The target was a DUF6471 domain-containing protein from Alphaproteobacteria.

Target sequence (residues unprefixed below): MANALDMMANITVKGAWMAETEAAASTDTAEWQARAKNLLKAELKRRGVTYAQLVEKLAVIGVHETEPNIRNKIARGSFTAVFLLQVMAAIGAKELRID

Starting antibody Fv (heavy chain H:, light chain L:, each numbered sequentially): VH: QVQLQQSDAELVKPGASVKISCKASGYDTTFVDMHWVKQKPEQGLEWIGYILAYDDSTKYNEKFKGKATLTADKSSSTAYMQLNSLTSEDSAVYFCKMGAQLYWGQGTTLTVSS VL: DIVMTQSQKFMSTSLGNRVSVTCKASQNVKNNVAWFQQKPGQSPKTLIYSASNRFSGVPDRFTGSGSGTDFTLTINNVQSEDLAEYFCQQDYSKRLTFGGGTKLEIK

All structures and mutation outcomes were computed predictions, not measurements.

## Trial 1

This trial put phenylalanine in place of H:Tyr27, a CDR-H1 residue that lay against Val60 and hydrogen-bonded to the Lys57 and Ala90 backbones. The result was a predicted gain, and the variant became the parent sequence. The ring packed against all three residues, suggesting that this site favored a nonpolar group. L:Ser56 replaced H:Tyr103 in hydrogen-bonding to Glu56.

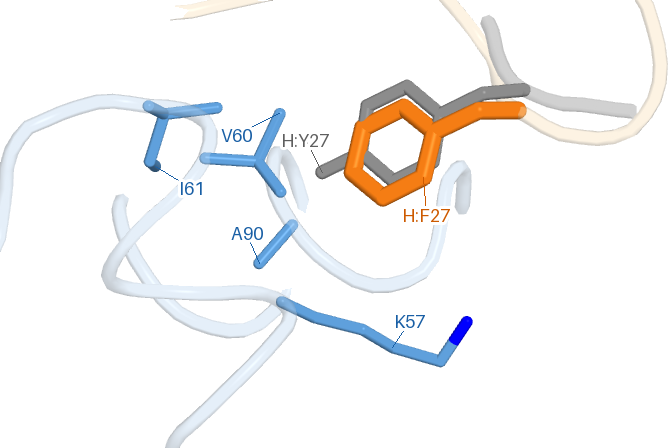
Phenylalanine (orange) in place of H:Tyr27 (gray), with target Lys57, Val60, Ile61 and Ala90 (blue). The close-ups each come from a single predicted structure, whose polar contacts are dashed; only those that persist from model to model count as bonds in the text.

## Trial 2

Serine in place of H:Asp28 (CDR-H1) accompanied arginine in place of L:Tyr49 (framework). The aspartate had touched Gly92 and salt-bridged Lys94; the tyrosine had covered helical Val55, Glu56 and Ala59. A large predicted loss followed. No reliable binding mode emerged, possibly because a charge pair and an aromatic surface vanished together.

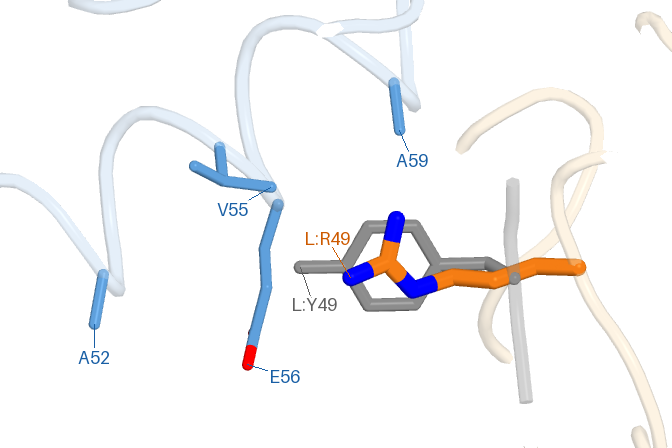
Arginine in place of L:Tyr49, near Val55, Glu56 and Ala59.

## Trial 3

CDR-H3 received leucine in place of H:Gln101, which touched His64, and methionine in place of H:Leu102, which touched Glu56, Ala59 and Val60. The pair gave a predicted loss. H:Leu101 retained His64, while H:Met102 lost Ala59, perhaps fitting the helix less well, although neither mutation was isolated.

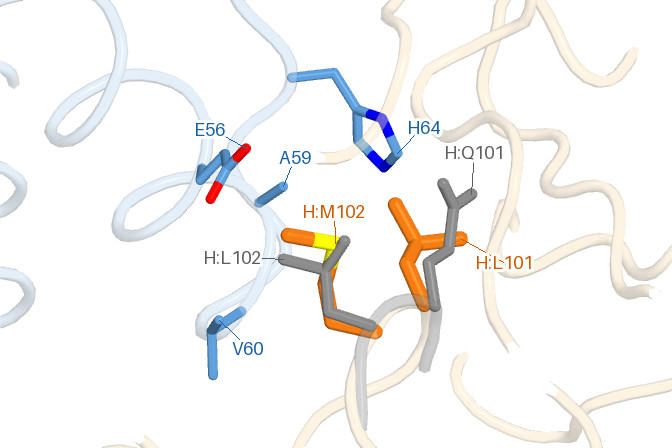
Leucine in place of H:Gln101 and methionine in place of H:Leu102, near Glu56, Ala59, Val60 and His64.

## Trial 4

Tryptophan in place of H:Leu102 enlarged the side chain facing Glu56, Ala59 and Val60. The predicted loss was large. The complex could not be modelled confidently, plausibly because the indole had too little room against the helix.

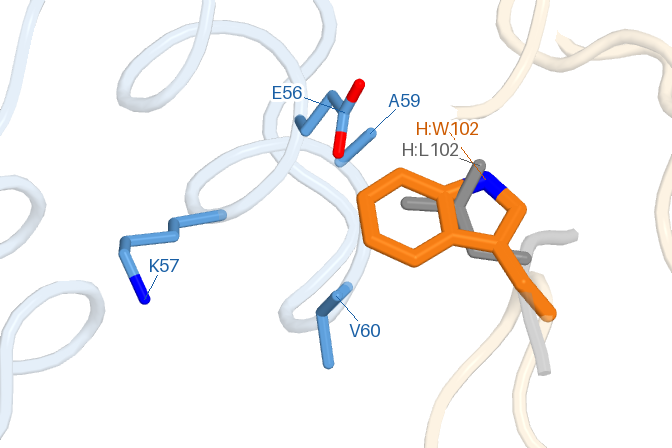
Tryptophan in place of H:Leu102, near Glu56, Ala59 and Val60.

## Trial 5

Isoleucine in place of H:Val32 (CDR-H1, against Val60) was combined with proline in place of L:Asn32 (CDR-L1, against His64). Together they produced a large predicted loss. The proline kept His64, but the isoleucine shifted to Ile61 and H:Asp28 lost its salt bridge, suggesting a displaced CDR-H1.

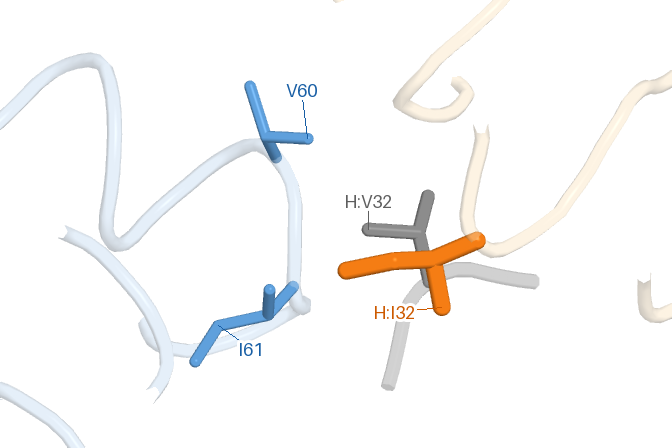
Isoleucine in place of H:Val32, near Val60 and Ile61.

## Trial 6

CDR-L2 received phenylalanine in place of L:Ser50, which touched and hydrogen-bonded to His64 in a target loop. The prediction was essentially unchanged, and the parent sequence stayed. The ring spanned Ala59, Val63 and His64, but the lost hydrogen bond and the withdrawal of H:Gln101 and L:Asn32 from His64 may have offset that packing.

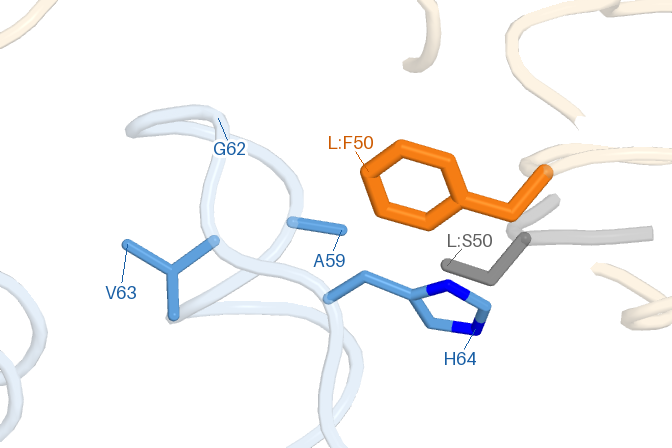
Phenylalanine in place of L:Ser50, near Ala59, Val63 and His64.

## Trial 7

Phenylalanine in place of L:Ser50, the His64 partner, was now paired with glycine in place of H:Leu102, which contacted Glu56, Ala59 and Val60. A predicted gain made this the parent sequence. The ring again spanned Ala59, Val63 and His64, while the glycine only grazed Val60. H:Val32 reached Ile61 and, as in trial 6, H:Thr30 hydrogen-bonded to Lys94. Since the phenylalanine alone had been neutral, the glycine evidently helped in this combination, perhaps by letting the helix settle closer.

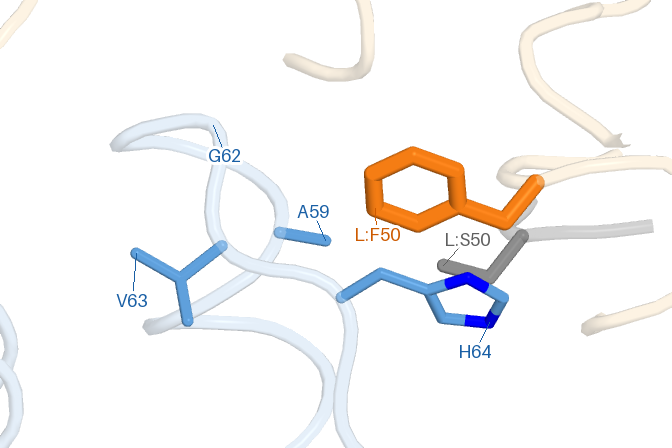
Phenylalanine in place of L:Ser50 in the double mutant, near Ala59, Val63 and His64.

## Trial 8

The mutation was proline in place of H:Asp33, a CDR-H1 residue without a persistent target contact. It proved neutral in the prediction and was not retained. Proline made no lasting contact either, consistent with a position outside the interface.

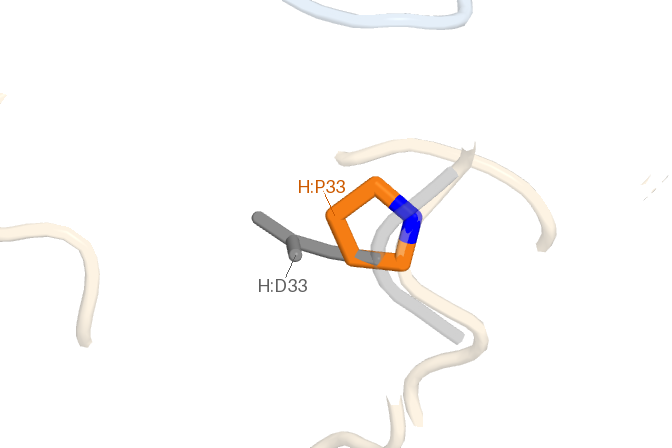
Proline in place of H:Asp33, with no target residue close enough to show.

## Trial 9

CDR-L2 received leucine in place of L:Phe50, which covered Ala59, Val63 and His64, and aspartate in place of L:Ser56, which hydrogen-bonded to Glu56 through backbone and side chain. This brought a large predicted loss. Leucine reached only His64, and aspartate kept only the backbone bond. Reduced packing and repulsion between carboxylates could both have contributed.

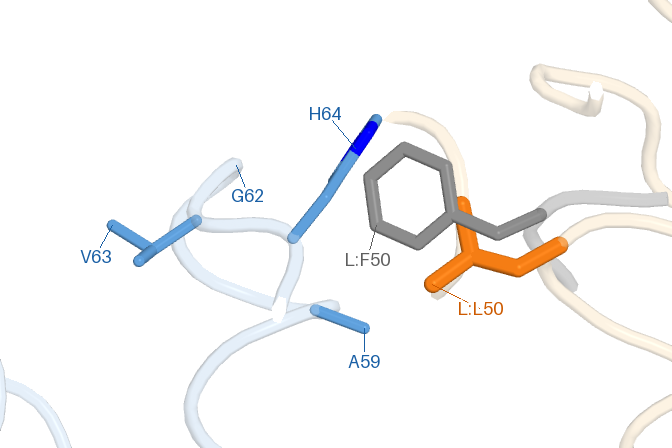
Leucine in place of L:Phe50, near Ala59, Val63 and His64.

## Trial 10

Asparagine in place of L:Tyr49, which covered Val55, Glu56 and Ala59, came with arginine in place of L:Phe55, a CDR-L2 residue resting on Glu56. There was no appreciable predicted change, and neither was kept. Asparagine touched only Ala59, but arginine formed a salt bridge with Glu56 that may have compensated.

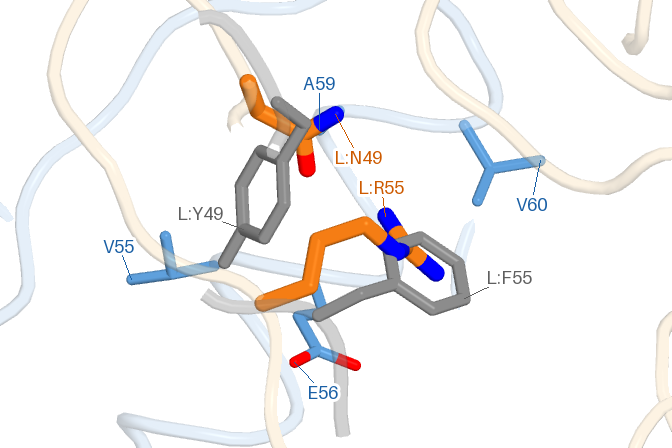
Asparagine in place of L:Tyr49 and arginine in place of L:Phe55, near Val55, Glu56 and Ala59.

## Trial 11

Histidine in place of L:Phe55 and lysine in place of L:Ser56 altered one packing partner and one hydrogen-bonding partner of Glu56. The variant showed a large predicted loss. Histidine made no stable contact, lysine scarcely reached Glu56, and L:Tyr49 left Val55 and Glu56. A nearby positive charge apparently could not replace well-positioned contacts.

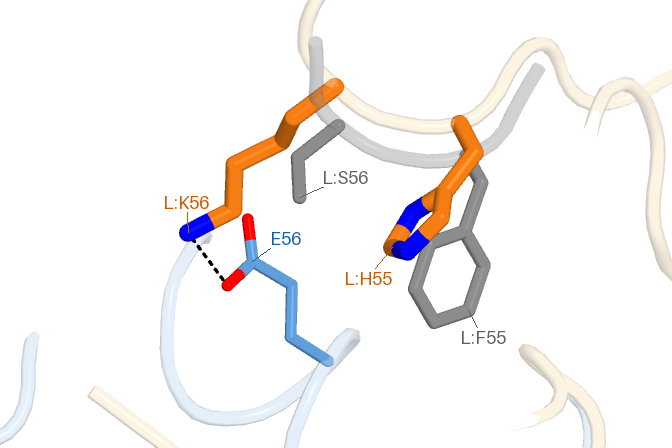
Histidine in place of L:Phe55 and lysine in place of L:Ser56, near Glu56, with the parent overlaid on the new pose.

## Trial 12

Two starting residues returned: tyrosine in place of H:Phe27, then against Lys57, Val60 and Ile61, and serine in place of L:Phe50, against Ala59, Val63 and His64. The reversions caused a large predicted loss. They hydrogen-bonded to the Ala90 backbone and His64, respectively, but both rings' packing disappeared, and H:Val32 and H:Met98 left Val60. Polar contacts seemed a poor substitute for nonpolar coverage.

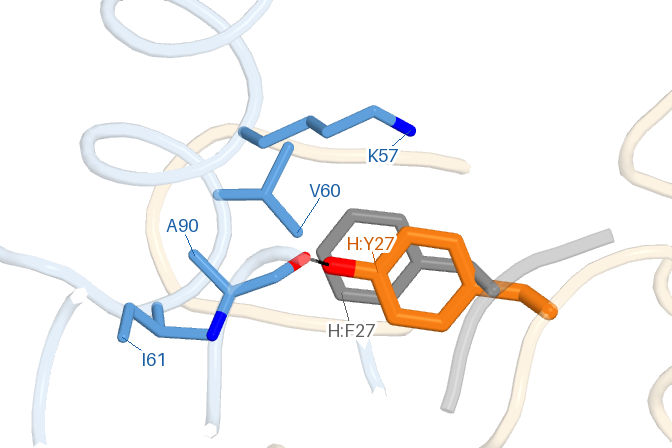
Tyrosine in place of H:Phe27, near Lys57, Val60, Ile61 and Ala90.

## Trial 13

Valine in place of H:Asp28 changed the residue that touched Gly92 and paired with Lys94. This single mutation gave a large predicted loss. Valine only brushed Gly92, and the H:Thr30 bond to Lys94 disappeared along with the salt bridge, suggesting that the carboxylate anchored this loop.

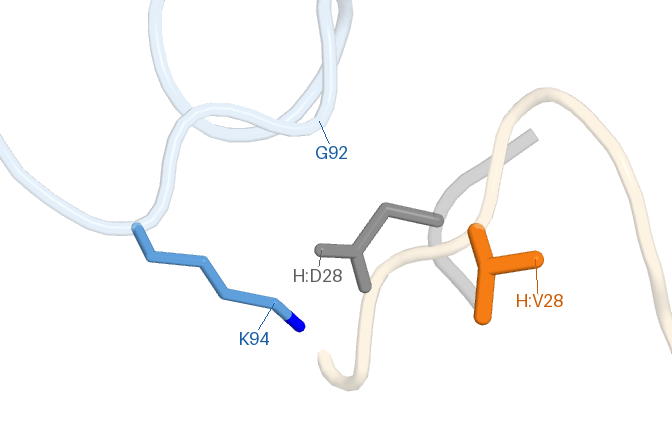
Valine in place of H:Asp28, near Gly92 and Lys94.

## Trial 14

Isoleucine in place of H:Asp28 presented a larger branched side chain to Gly92 and Lys94. Again the predicted loss was large. Isoleucine hardly touched Gly92 and both polar links to Lys94 were absent, so added hydrophobic bulk apparently could not replace the charge.

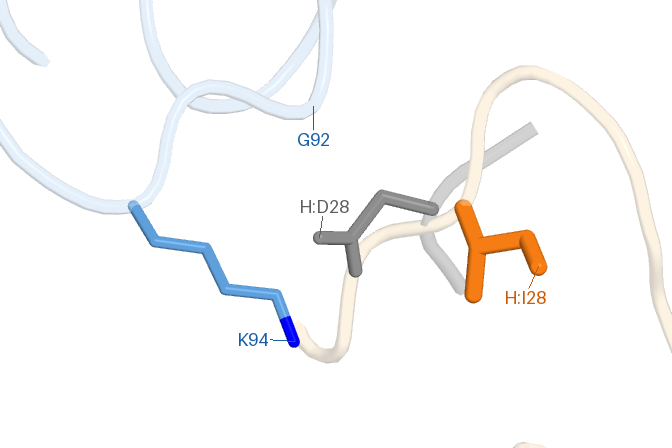
Isoleucine in place of H:Asp28, near Gly92 and Lys94.

## Trial 15

Tyrosine in place of L:Phe50 added a hydroxyl to the ring covering Ala59, Val63 and His64. The predicted effect was negligible, and phenylalanine stayed. Tyrosine preserved the packing and hydrogen-bonded to the Gly62 backbone, a bond that perhaps only repaid the cost of displacing water.

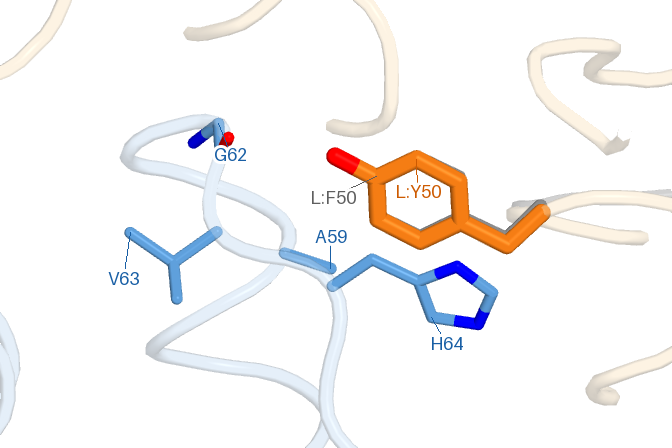
Tyrosine in place of L:Phe50, near Ala59, Gly62, Val63 and His64.

## Trial 16

Glutamate in place of H:Asp28, the Lys94 partner, accompanied phenylalanine in place of H:Met98, a CDR-H3 residue against Val60. The outcome was a predicted loss. Phenylalanine retained Val60, but glutamate formed no salt bridge and H:Thr30 released Lys94. Side-chain length may therefore have mattered alongside charge, though the phenylalanine could also have contributed.

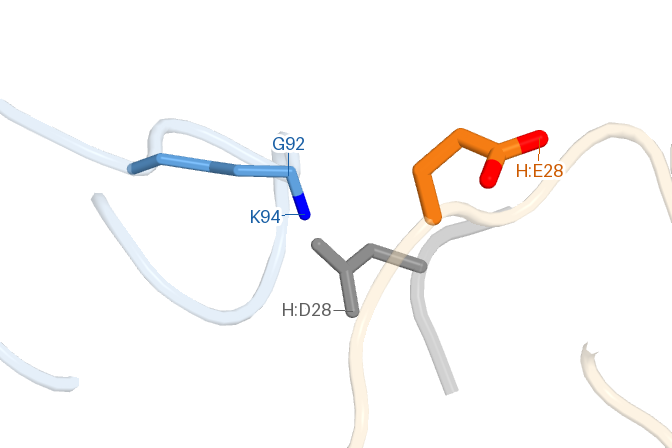
Glutamate in place of H:Asp28, near Gly92 and Lys94.

## Trial 17

Aspartate in place of H:Gly102 introduced a charge where the parent sequence barely met Val60. A large predicted loss resulted, with no dependable model of the complex. A carboxylate was probably ill-suited to a confined site between nonpolar Val60 and acidic Glu56.

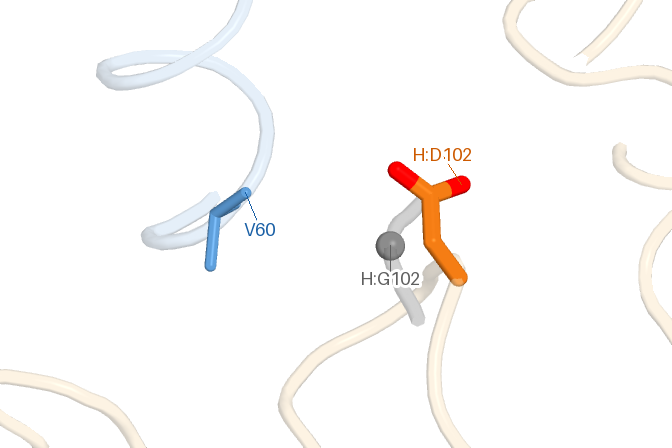
Aspartate in place of H:Gly102, near Val60.

## Trial 18

Threonine in place of H:Asp28, which engaged Gly92 and Lys94, was paired with arginine in place of H:Tyr103, a CDR-H3 residue against Val60. The combination incurred a large predicted loss. Its placement on the target was uncertain; removing the Lys94 partner and bringing charge toward Val60 were both plausible causes.

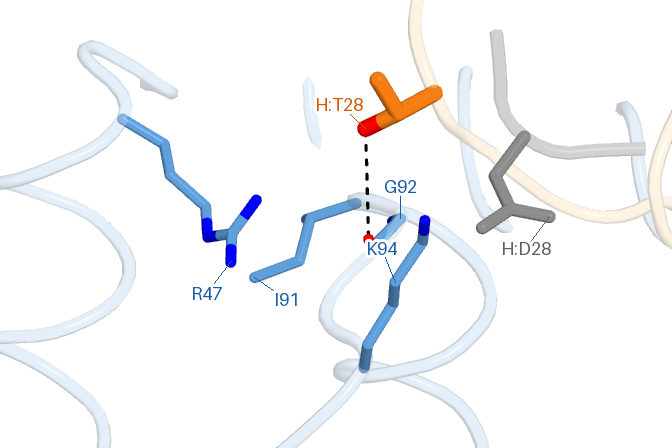
Threonine in place of H:Asp28, near Gly92 and Lys94.

## Best design and target preferences

The trial 7 design, carrying H:Phe27, H:Gly102 and L:Phe50, was best overall. It showed a large predicted gain over the start, with a moderately confident interface.

Final sequence: VH: QVQLQQSDAELVKPGASVKISCKASGFDTTFVDMHWVKQKPEQGLEWIGYILAYDDSTKYNEKFKGKATLTADKSSSTAYMQLNSLTSEDSAVYFCKMGAQGYWGQGTTLTVSS VL: DIVMTQSQKFMSTSLGNRVSVTCKASQNVKNNVAWFQQKPGQSPKTLIYFASNRFSGVPDRFTGSGSGTDFTLTINNVQSEDLAEYFCQQDYSKRLTFGGGTKLEIK

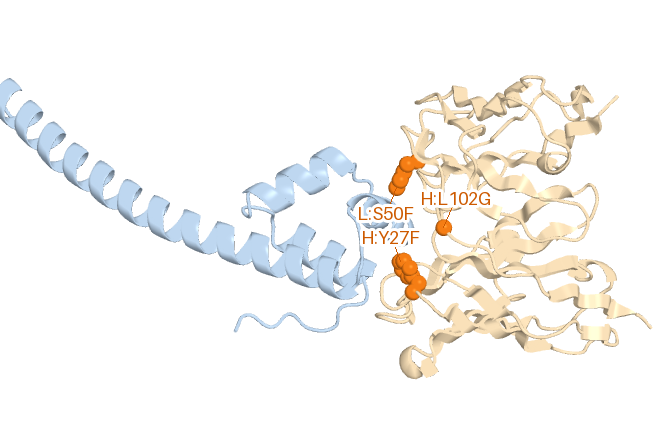
The final complex, with the target pale blue, the binder pale orange and side chains differing from the start as orange spheres.

The predictions favored nonpolar coverage of the helix around Val60, supplied by H:Phe27, H:Val32, H:Met98 and H:Tyr103. They also favored phenylalanine or tyrosine at L:50, across Ala59, Val63 and His64, paired with glycine at H:102.

Two charged target residues flanked this patch. Lys94 was best served by H:Asp28, supported by H:Thr30; every variant replacing that aspartate, even with glutamate, showed a predicted loss. Glu56 suited hydrogen bonds from L:Ser56 and packing from L:Tyr49 and L:Phe55, although asparagine and arginine at L:49 and L:55 were tolerated together.

The predictions argued against great bulk or negative charge at H:102, a ring hydroxyl at H:27 and, less certainly because other mutations accompanied them, charged residues at L:56.